The target is the bacterial small ribosomal subunit protein bS18.

Target sequence: MLQTKKKIKKVCPIEEAGITYIDYKDTAFLKQYLTKFNRIVPRKYSGTSLRNQKKLARAIKRARYMALLPYIIDPRMYTETASPVEDAAPVKKPEIDPEGVSV

Starting minibinder: QHRLYRKFRRFERKVRRYKKPRKKKREVLRFFKILERELKKKPPDDKIAQLARENLSETKKGFKEYGKIDKYFLMNLRNLSRNIDLQ

Folding the sequences together gives this model.
């Protein structure tokens, strides 16, 4: 609600751990920032800084391209066998936008 | 050199062409076996191959559970095919 107070003052776990390089081959590390369905966890839930979120996303995308990590799994549980979010679903206001949060 | 990638393209074409889900599923399962066979040829201490095997294992589990053949699923198999060929 307050414009100047909405930002999160979380400490980035990557900065706190002293990590300056995110290795795309370190899939065990990268998986910590993926949901059960391999979506990248949003910053608001991980506390990752914007800079490190960009580095993390790049590393994850590279790992996927090199086939070291699988791509997103589109689960039935998320759609519940085509929940109202089915393709042309007219209403797009799931109370939880980040599907990764539910998992 | 790109032998596994060509097999992927043939597989992808069949999956797009077939209308019956059962035929699509059969082609997917057949292609999984091809990928497993090729990954088994890699040295057991090859870390990149180990990660690719884990990727394939997770992909098979997800397909068994959810059965989706979407763009992400196909991209993963394409990338597996290309990268196994390069190793």
């Amino acid at each position: 609600m307050l414009q100047t107070k909405k930002k999160i003052k979380k400490v980035c776990p990557i900065e706190e751990a002293g990590i300056t390089y995110i290795d795309y081959k370190d899939t065990a590390f990268l998986k910590q920032y993926l949901t059960k369905f391999n979506r990248i966890v949003p910053r608001k839930y991980s506390g990752t800084s914007l800079r490190n979120q960009k580095k993390l996303a790049r590393a994850i995308k590279r790992a996927r391209y090199m086939a070291l990590l699988p791509y997103i799994i589109d689960p039935r549980m998320y759609t519940e066998t085509a929940s109202p979010v089915e393709d042309a679903a007219p209403v797009k206001k799931p109370e939880i936008d980040p599907e990764g949060v539910s998992v | 050199q790109h032998r596994l990638y060509r097999k992927f393209r043939r597989f992808e074409r069949k999956v797009r062409r077939y209308k019956k889900p059962r035929k699509k599923k059969r082609e997917v399962l057949r292609f999984f076996k091809i990928l497993e066979r090729e990954l088994k040829k890699k040295p057991p201490d090859d870390k990149i191959a180990q990660l690719a095997r884990e990727n394939l294992s997770e992909t098979k589990k997800g397909f068994k559970e959810y059965g989706k053949i979407d763009k992400y699923f196909l991209m993963n198999l394409r990338n597996l095919s290309r990268n196994i060929d390069l190793q």

Every structure and outcome here is computed rather than measured.

Y72V shrinks the binder's Tyr72, which sits in helix 4 against the target's Tyr71 and Ile72. How does it change binding?

Prediction: It erodes binding severely, and the starting design stays the running best. The mutant cannot be placed reliably on the target. Valine probably lacks the reach and broad surface of the aromatic ring.

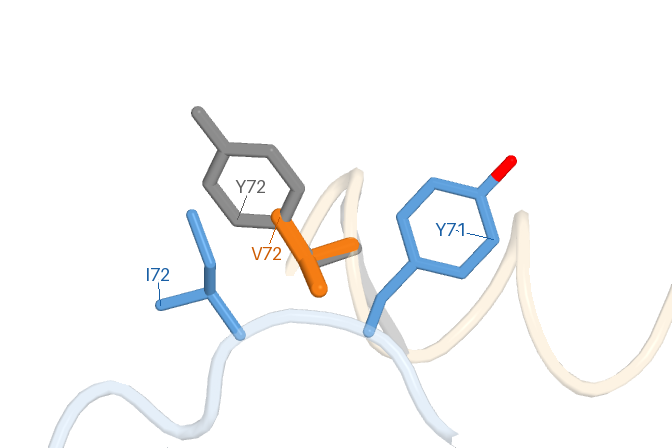
Y72V on the earlier pose, with the old side chain gray, the new one orange and the target's Tyr71 and Ile72 blue. These views use one predicted model apiece and draw its polar contacts as dashes; a bond that most other predictions lack is treated as absent in the text.

Binder Asn83, in helix 4, hydrogen-bonds to the backbone of target Tyr65 and touches Met66. What's the likely effect of N83V?

Prediction: Likely a loss in binding, so Asn83 stays. The binder shifts, and valine meets the target's Met66 and Ala67. Its side chain cannot hydrogen-bond, and the nonpolar contact apparently fails to compensate.

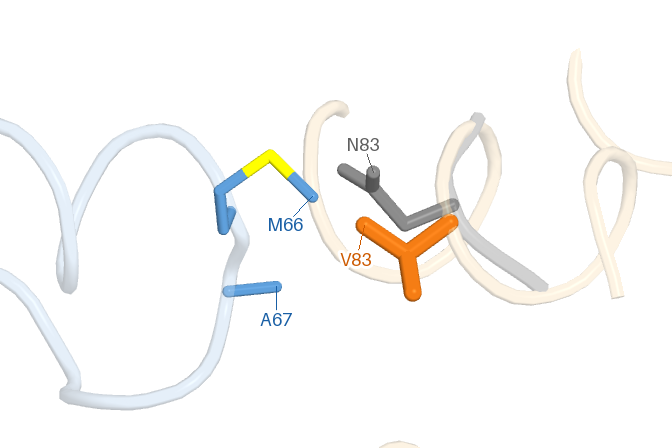
N83V beside the target's Met66 and Ala67.

In helix 3, binder Asn55 hydrogen-bonds to the backbone of target Ala67 and rests against Leu69 and Pro70. Is N55D a good idea or a bad idea for binding?

Prediction: Bad idea; binding drops sharply, and the mutation is discarded. No convincing bound arrangement emerges. Aspartate has asparagine's shape but lacks its donor group, so it may leave a negative charge facing a backbone carbonyl.

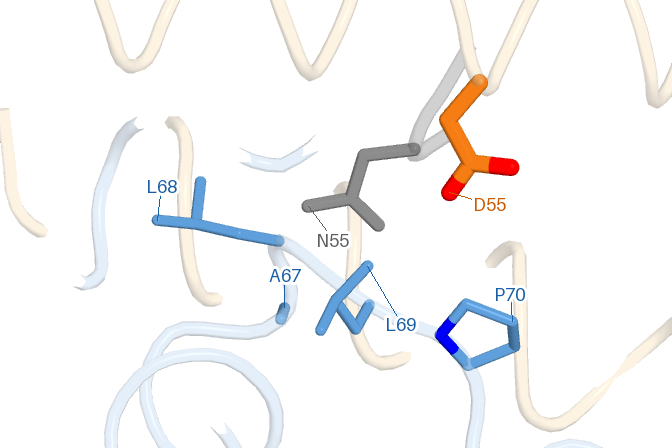
N55D with target residues Ala67 through Pro70.

N83H puts a ring in place of the binder amide that bonds to the target's Tyr65 backbone and contacts Met66. Does it do anything to binding at all?

Prediction: Not really, it's neutral, and Asn83 is retained. Histidine keeps the backbone bond and lies against both target residues. Alongside the valine result, this suggests that the hydrogen bond matters more here than exact shape.

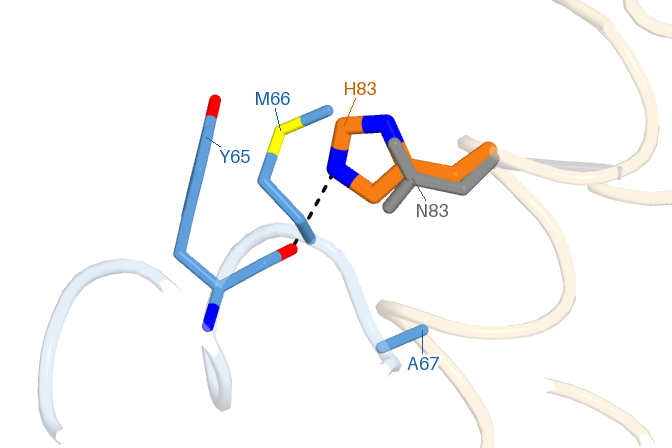
N83H next to the target's Tyr65, Met66 and Ala67.

N55Y enlarges the binder residue that bonds to the target's Ala67 backbone and touches Leu69 and Pro70. How would it change the interaction?

Prediction: It would weaken it greatly, so the running best stands. The mutant finds no dependable fit. Tyrosine is probably too long to reproduce the amide's bond and may crowd the target loop.

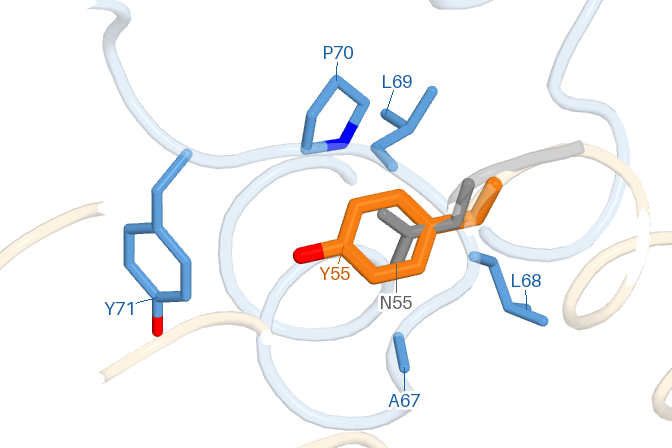
N55Y with target residues Ala67 through Tyr71.

Binder Ala52, in helix 3, only grazes target Ala67. I need a binder at least as good as the running best: does A52L clear that bar?

Prediction: Yes, and surpasses it, becoming the running best. The binder repositions, with leucine settled against target Ala67. The longer nonpolar side chain plausibly fills space that alanine leaves open.

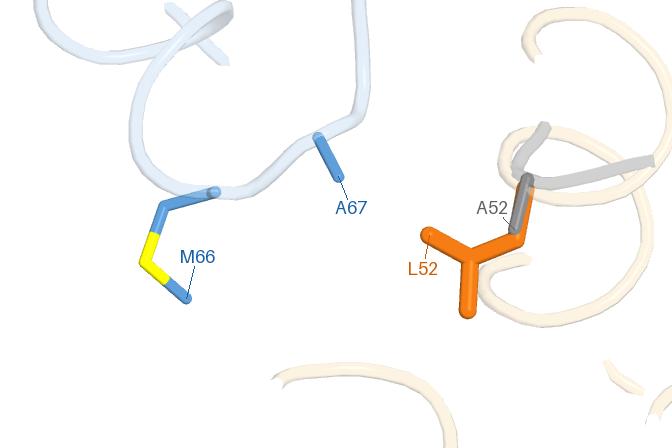
A52L near the target's Met66 and Ala67.

G62S adds a side chain in binder helix 3, where Gly62 scarcely reaches target Ile73. Briefly, what does it do to binding?

Prediction: It boosts binding, and Ser62 joins Leu52 in the running best. Serine contacts target Ile73, while the binder moves and its Glu58 loses contact with target Pro70. The gain may come from the added packing, from replacing a flexible glycine within a helix, or both.

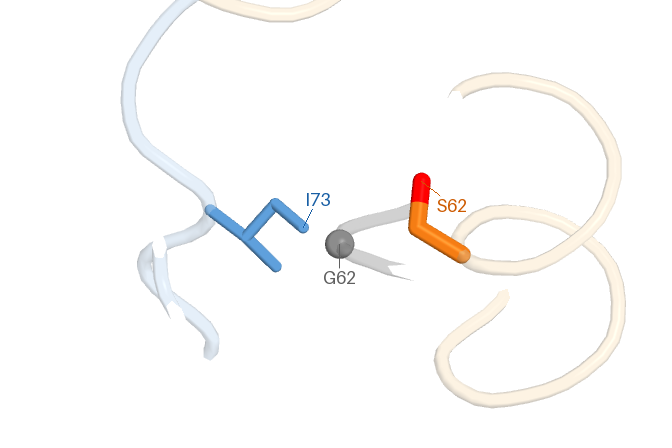
G62S beside the target's Ile73.

The binder's Leu52 now leans on target Ala67. What's the likely effect of L52M?

Prediction: Likely a gain in binding, and Met52 is carried forward with Ser62. Methionine keeps the Ala67 contact, and in the adjusted pose binder Ile48 picks up contact with target Lys25. An unbranched, flexible side chain may let helix 3 seat more comfortably.

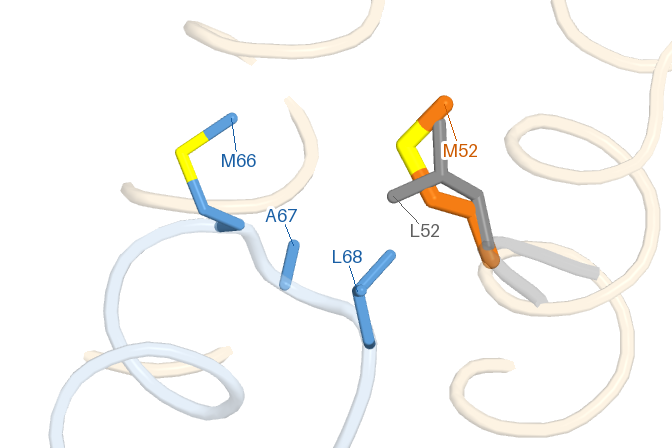
L52M with the target's Met66, Ala67 and Leu68.

E54D shortens Glu54 of binder helix 3, which just brushes target Lys31. Good idea or bad idea for binding?

Prediction: Neither, really. Binding holds steady, and Glu54 stays. Aspartate has no lasting target contact, and as the binder shifts, its Ile48 leaves target Leu68. The original brush with lysine seems to contribute little.

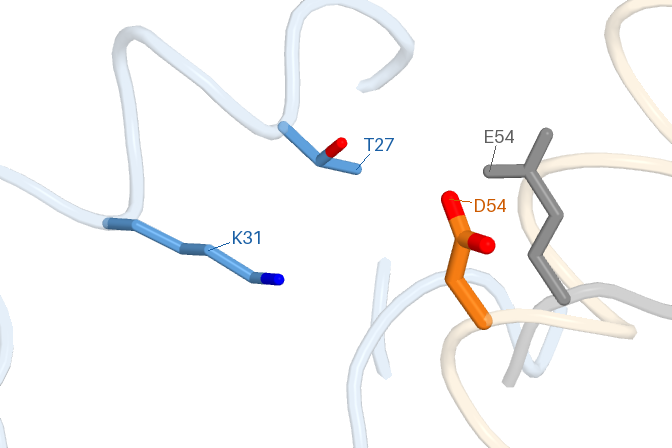
E54D with the target's Thr27 and Lys31.

Pro21, in binder helix 2, has no regular partner on the target. Does P21Y affect binding at all?

Prediction: Not really, it's neutral, and it is not adopted. The pose changes and tyrosine meets target Tyr78. That contact lies outside the main site and may be too exposed to add much.

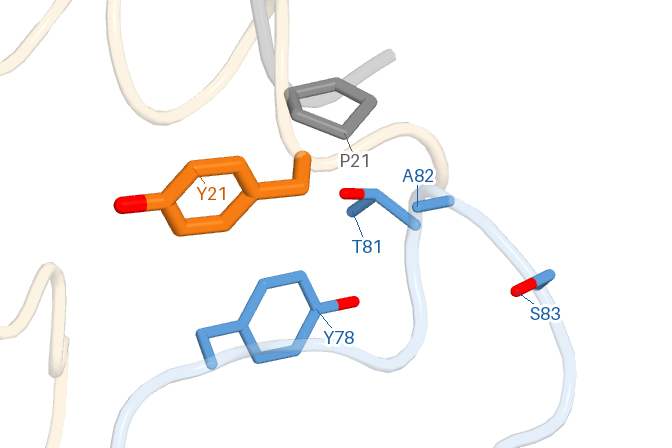
P21Y with the target's Tyr78, Thr81, Ala82 and Ser83.

M52A returns binder Met52, which rests on target Ala67, to its starting identity while keeping Ser62. How would it change the interaction?

Prediction: It would weaken it, so Met52 remains. The binder shifts, and alanine once again hardly reaches Ala67. This supports the inference that position 52 benefits from nonpolar length.

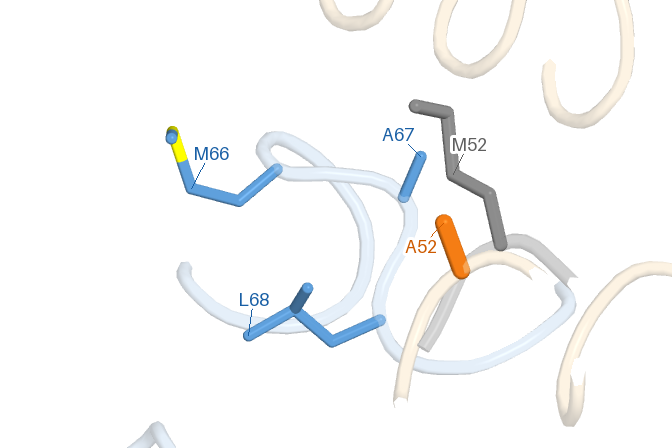
M52A near the target's Met66, Ala67 and Leu68.

Arg78, in binder helix 4, makes no persistent contact with the target. Is the R78K mutant at least as good as the running best?

Prediction: Yes, it roughly matches it, without replacing it. Lysine is likewise unengaged and keeps the positive charge, so the target presumably sees little difference.

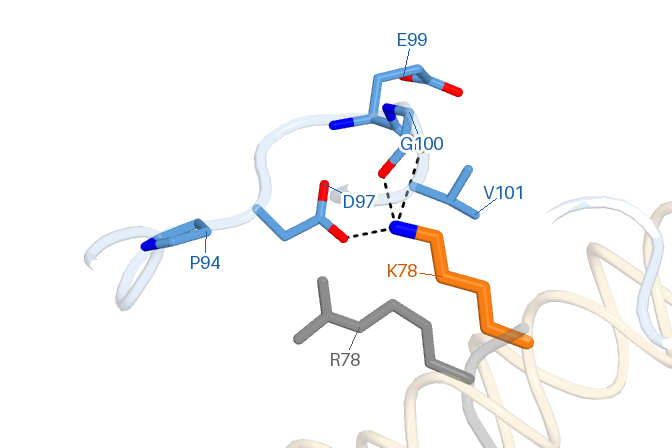
R78K with target residues including Pro94, Asp97 and Glu99.

L74K puts a charge in binder helix 4, where Leu74 has no stable target contact. In short, how does it change binding?

Prediction: It leaves binding about as is, and Leu74 is kept. Lysine finds no steady partner, and binder Ile48 loses its contact with target Leu68. The charge is probably tolerated because it lies away from the interface.

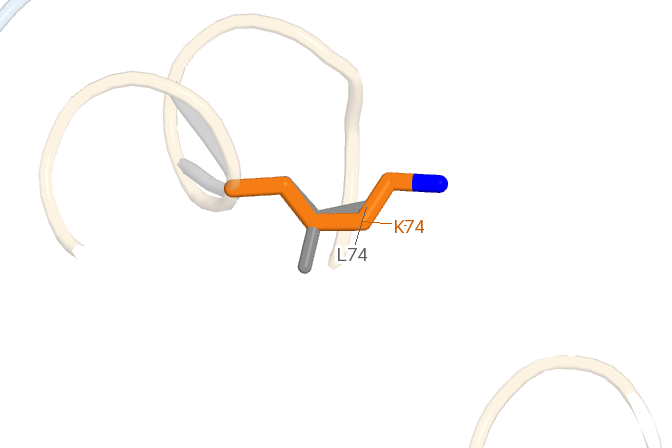
L74K, with no target residue close enough to draw.

With Met52 and Ser62 in place, binder Asn55 still bonds to the target's Ala67 backbone and touches Leu69 and Pro70. What's the likely effect of N55Y in this setting?

Prediction: Likely a large loss in binding, and Asn55 stays. Again, no trustworthy complex emerges. The gains elsewhere in helix 3 apparently cannot make up for the small amide's fit and hydrogen bond.

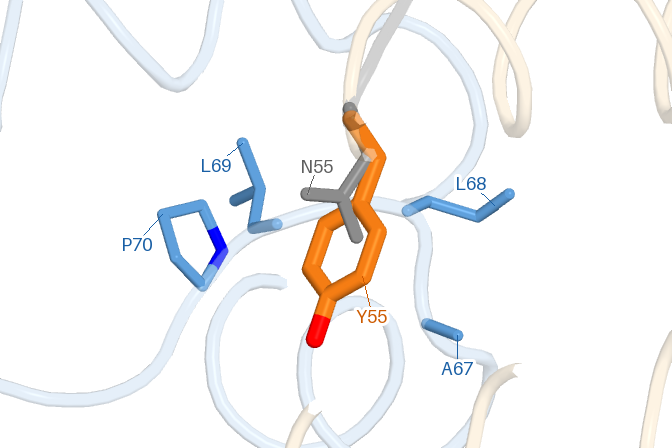
N55Y beside target residues Ala67 through Pro70.

Glu58, in binder helix 3, forms a salt bridge with target Lys31. Is E58D a good or a bad idea for binding?

Prediction: Neither; binding stays level, and Glu58 is retained. The binder adjusts and aspartate forms the same salt bridge, which suggests that either length of acid can reach the flexible lysine.

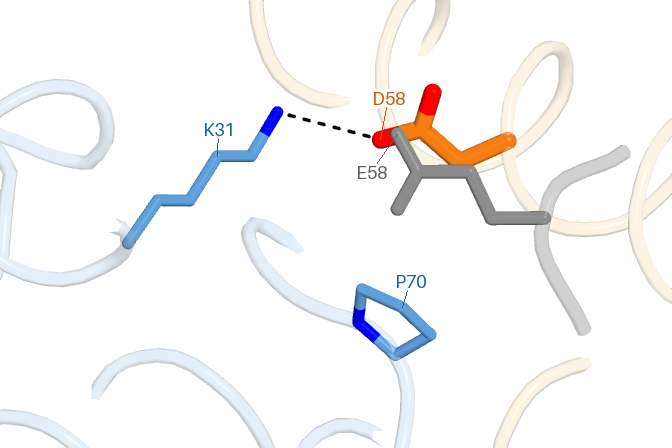
E58D with the target's Lys31 and Pro70.

Arg16, in binder helix 1, has no consistent contact with the target. Does R16K do anything to binding?

Prediction: Not really, and the running best is unchanged. The pose moves, but lysine also stays clear of the target. A swap that preserves charge away from the site probably has little to disturb.

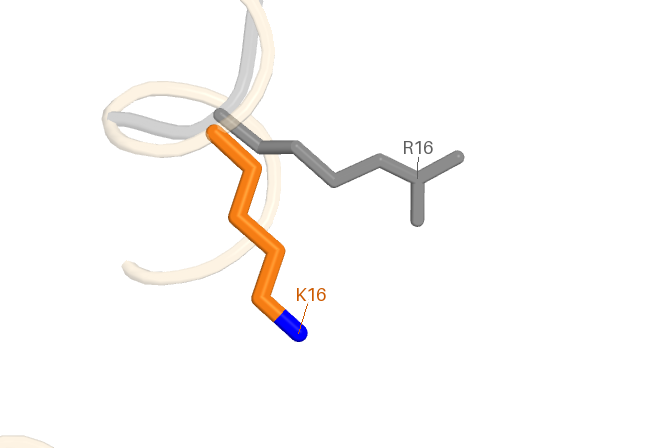
R16K, with no target residue within drawing range.

The best design overall carries A52M + G62S. It is predicted to bind far better than the start, with a confidently modelled interface.

Final sequence: QHRLYRKFRRFERKVRRYKKPRKKKREVLRFFKILERELKKKPPDDKIAQLMRENLSETKKSFKEYGKIDKYFLMNLRNLSRNIDLQ

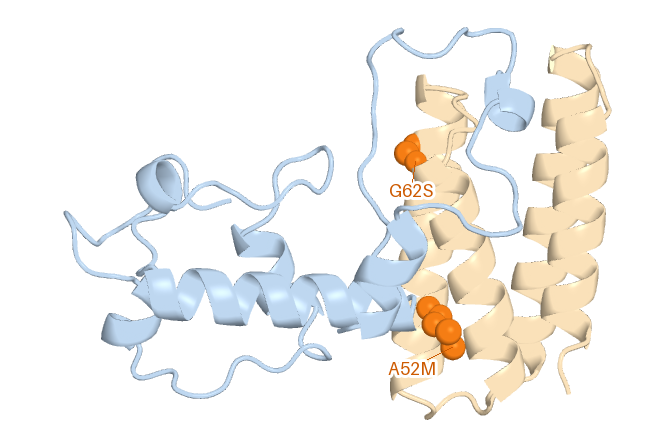
The final complex, with the target pale blue, the binder pale orange and the side chains of binder Met52 and Ser62 as orange spheres.

The predictions favor a binder whose helices 3 and 4 cover the target's largely nonpolar stretch from Tyr65 to Pro75 while hydrogen-bonding to its backbone. The most sensitive binder positions tested are 55, which favors asparagine's small amide at the target's Ala67 backbone, and 72, which favors tyrosine's ring against target Tyr71 and Ile72. Binder position 83 accepts asparagine or histidine, both able to bond to the target's Tyr65 backbone.

The predicted gains come where the binder initially only skims the target. Position 52 favors a long nonpolar side chain, methionine over leucine over alanine, and position 62 favors serine over glycine. At binder position 58, either acid pairs with target Lys31. The binder's Ile48, Leu51, Tyr66, Met75, Asn76 and Leu80 add packing in the model, and its Asn79 adds hydrogen bonds, but their preferences are untested.

The predictions argue against aspartate or tyrosine at binder position 55, valine at 72 or 83, and a return to alanine at 52. The mutations tried at the margins of the site or beyond, at binder positions 16, 21, 54, 74 and 78, offer no expected gain.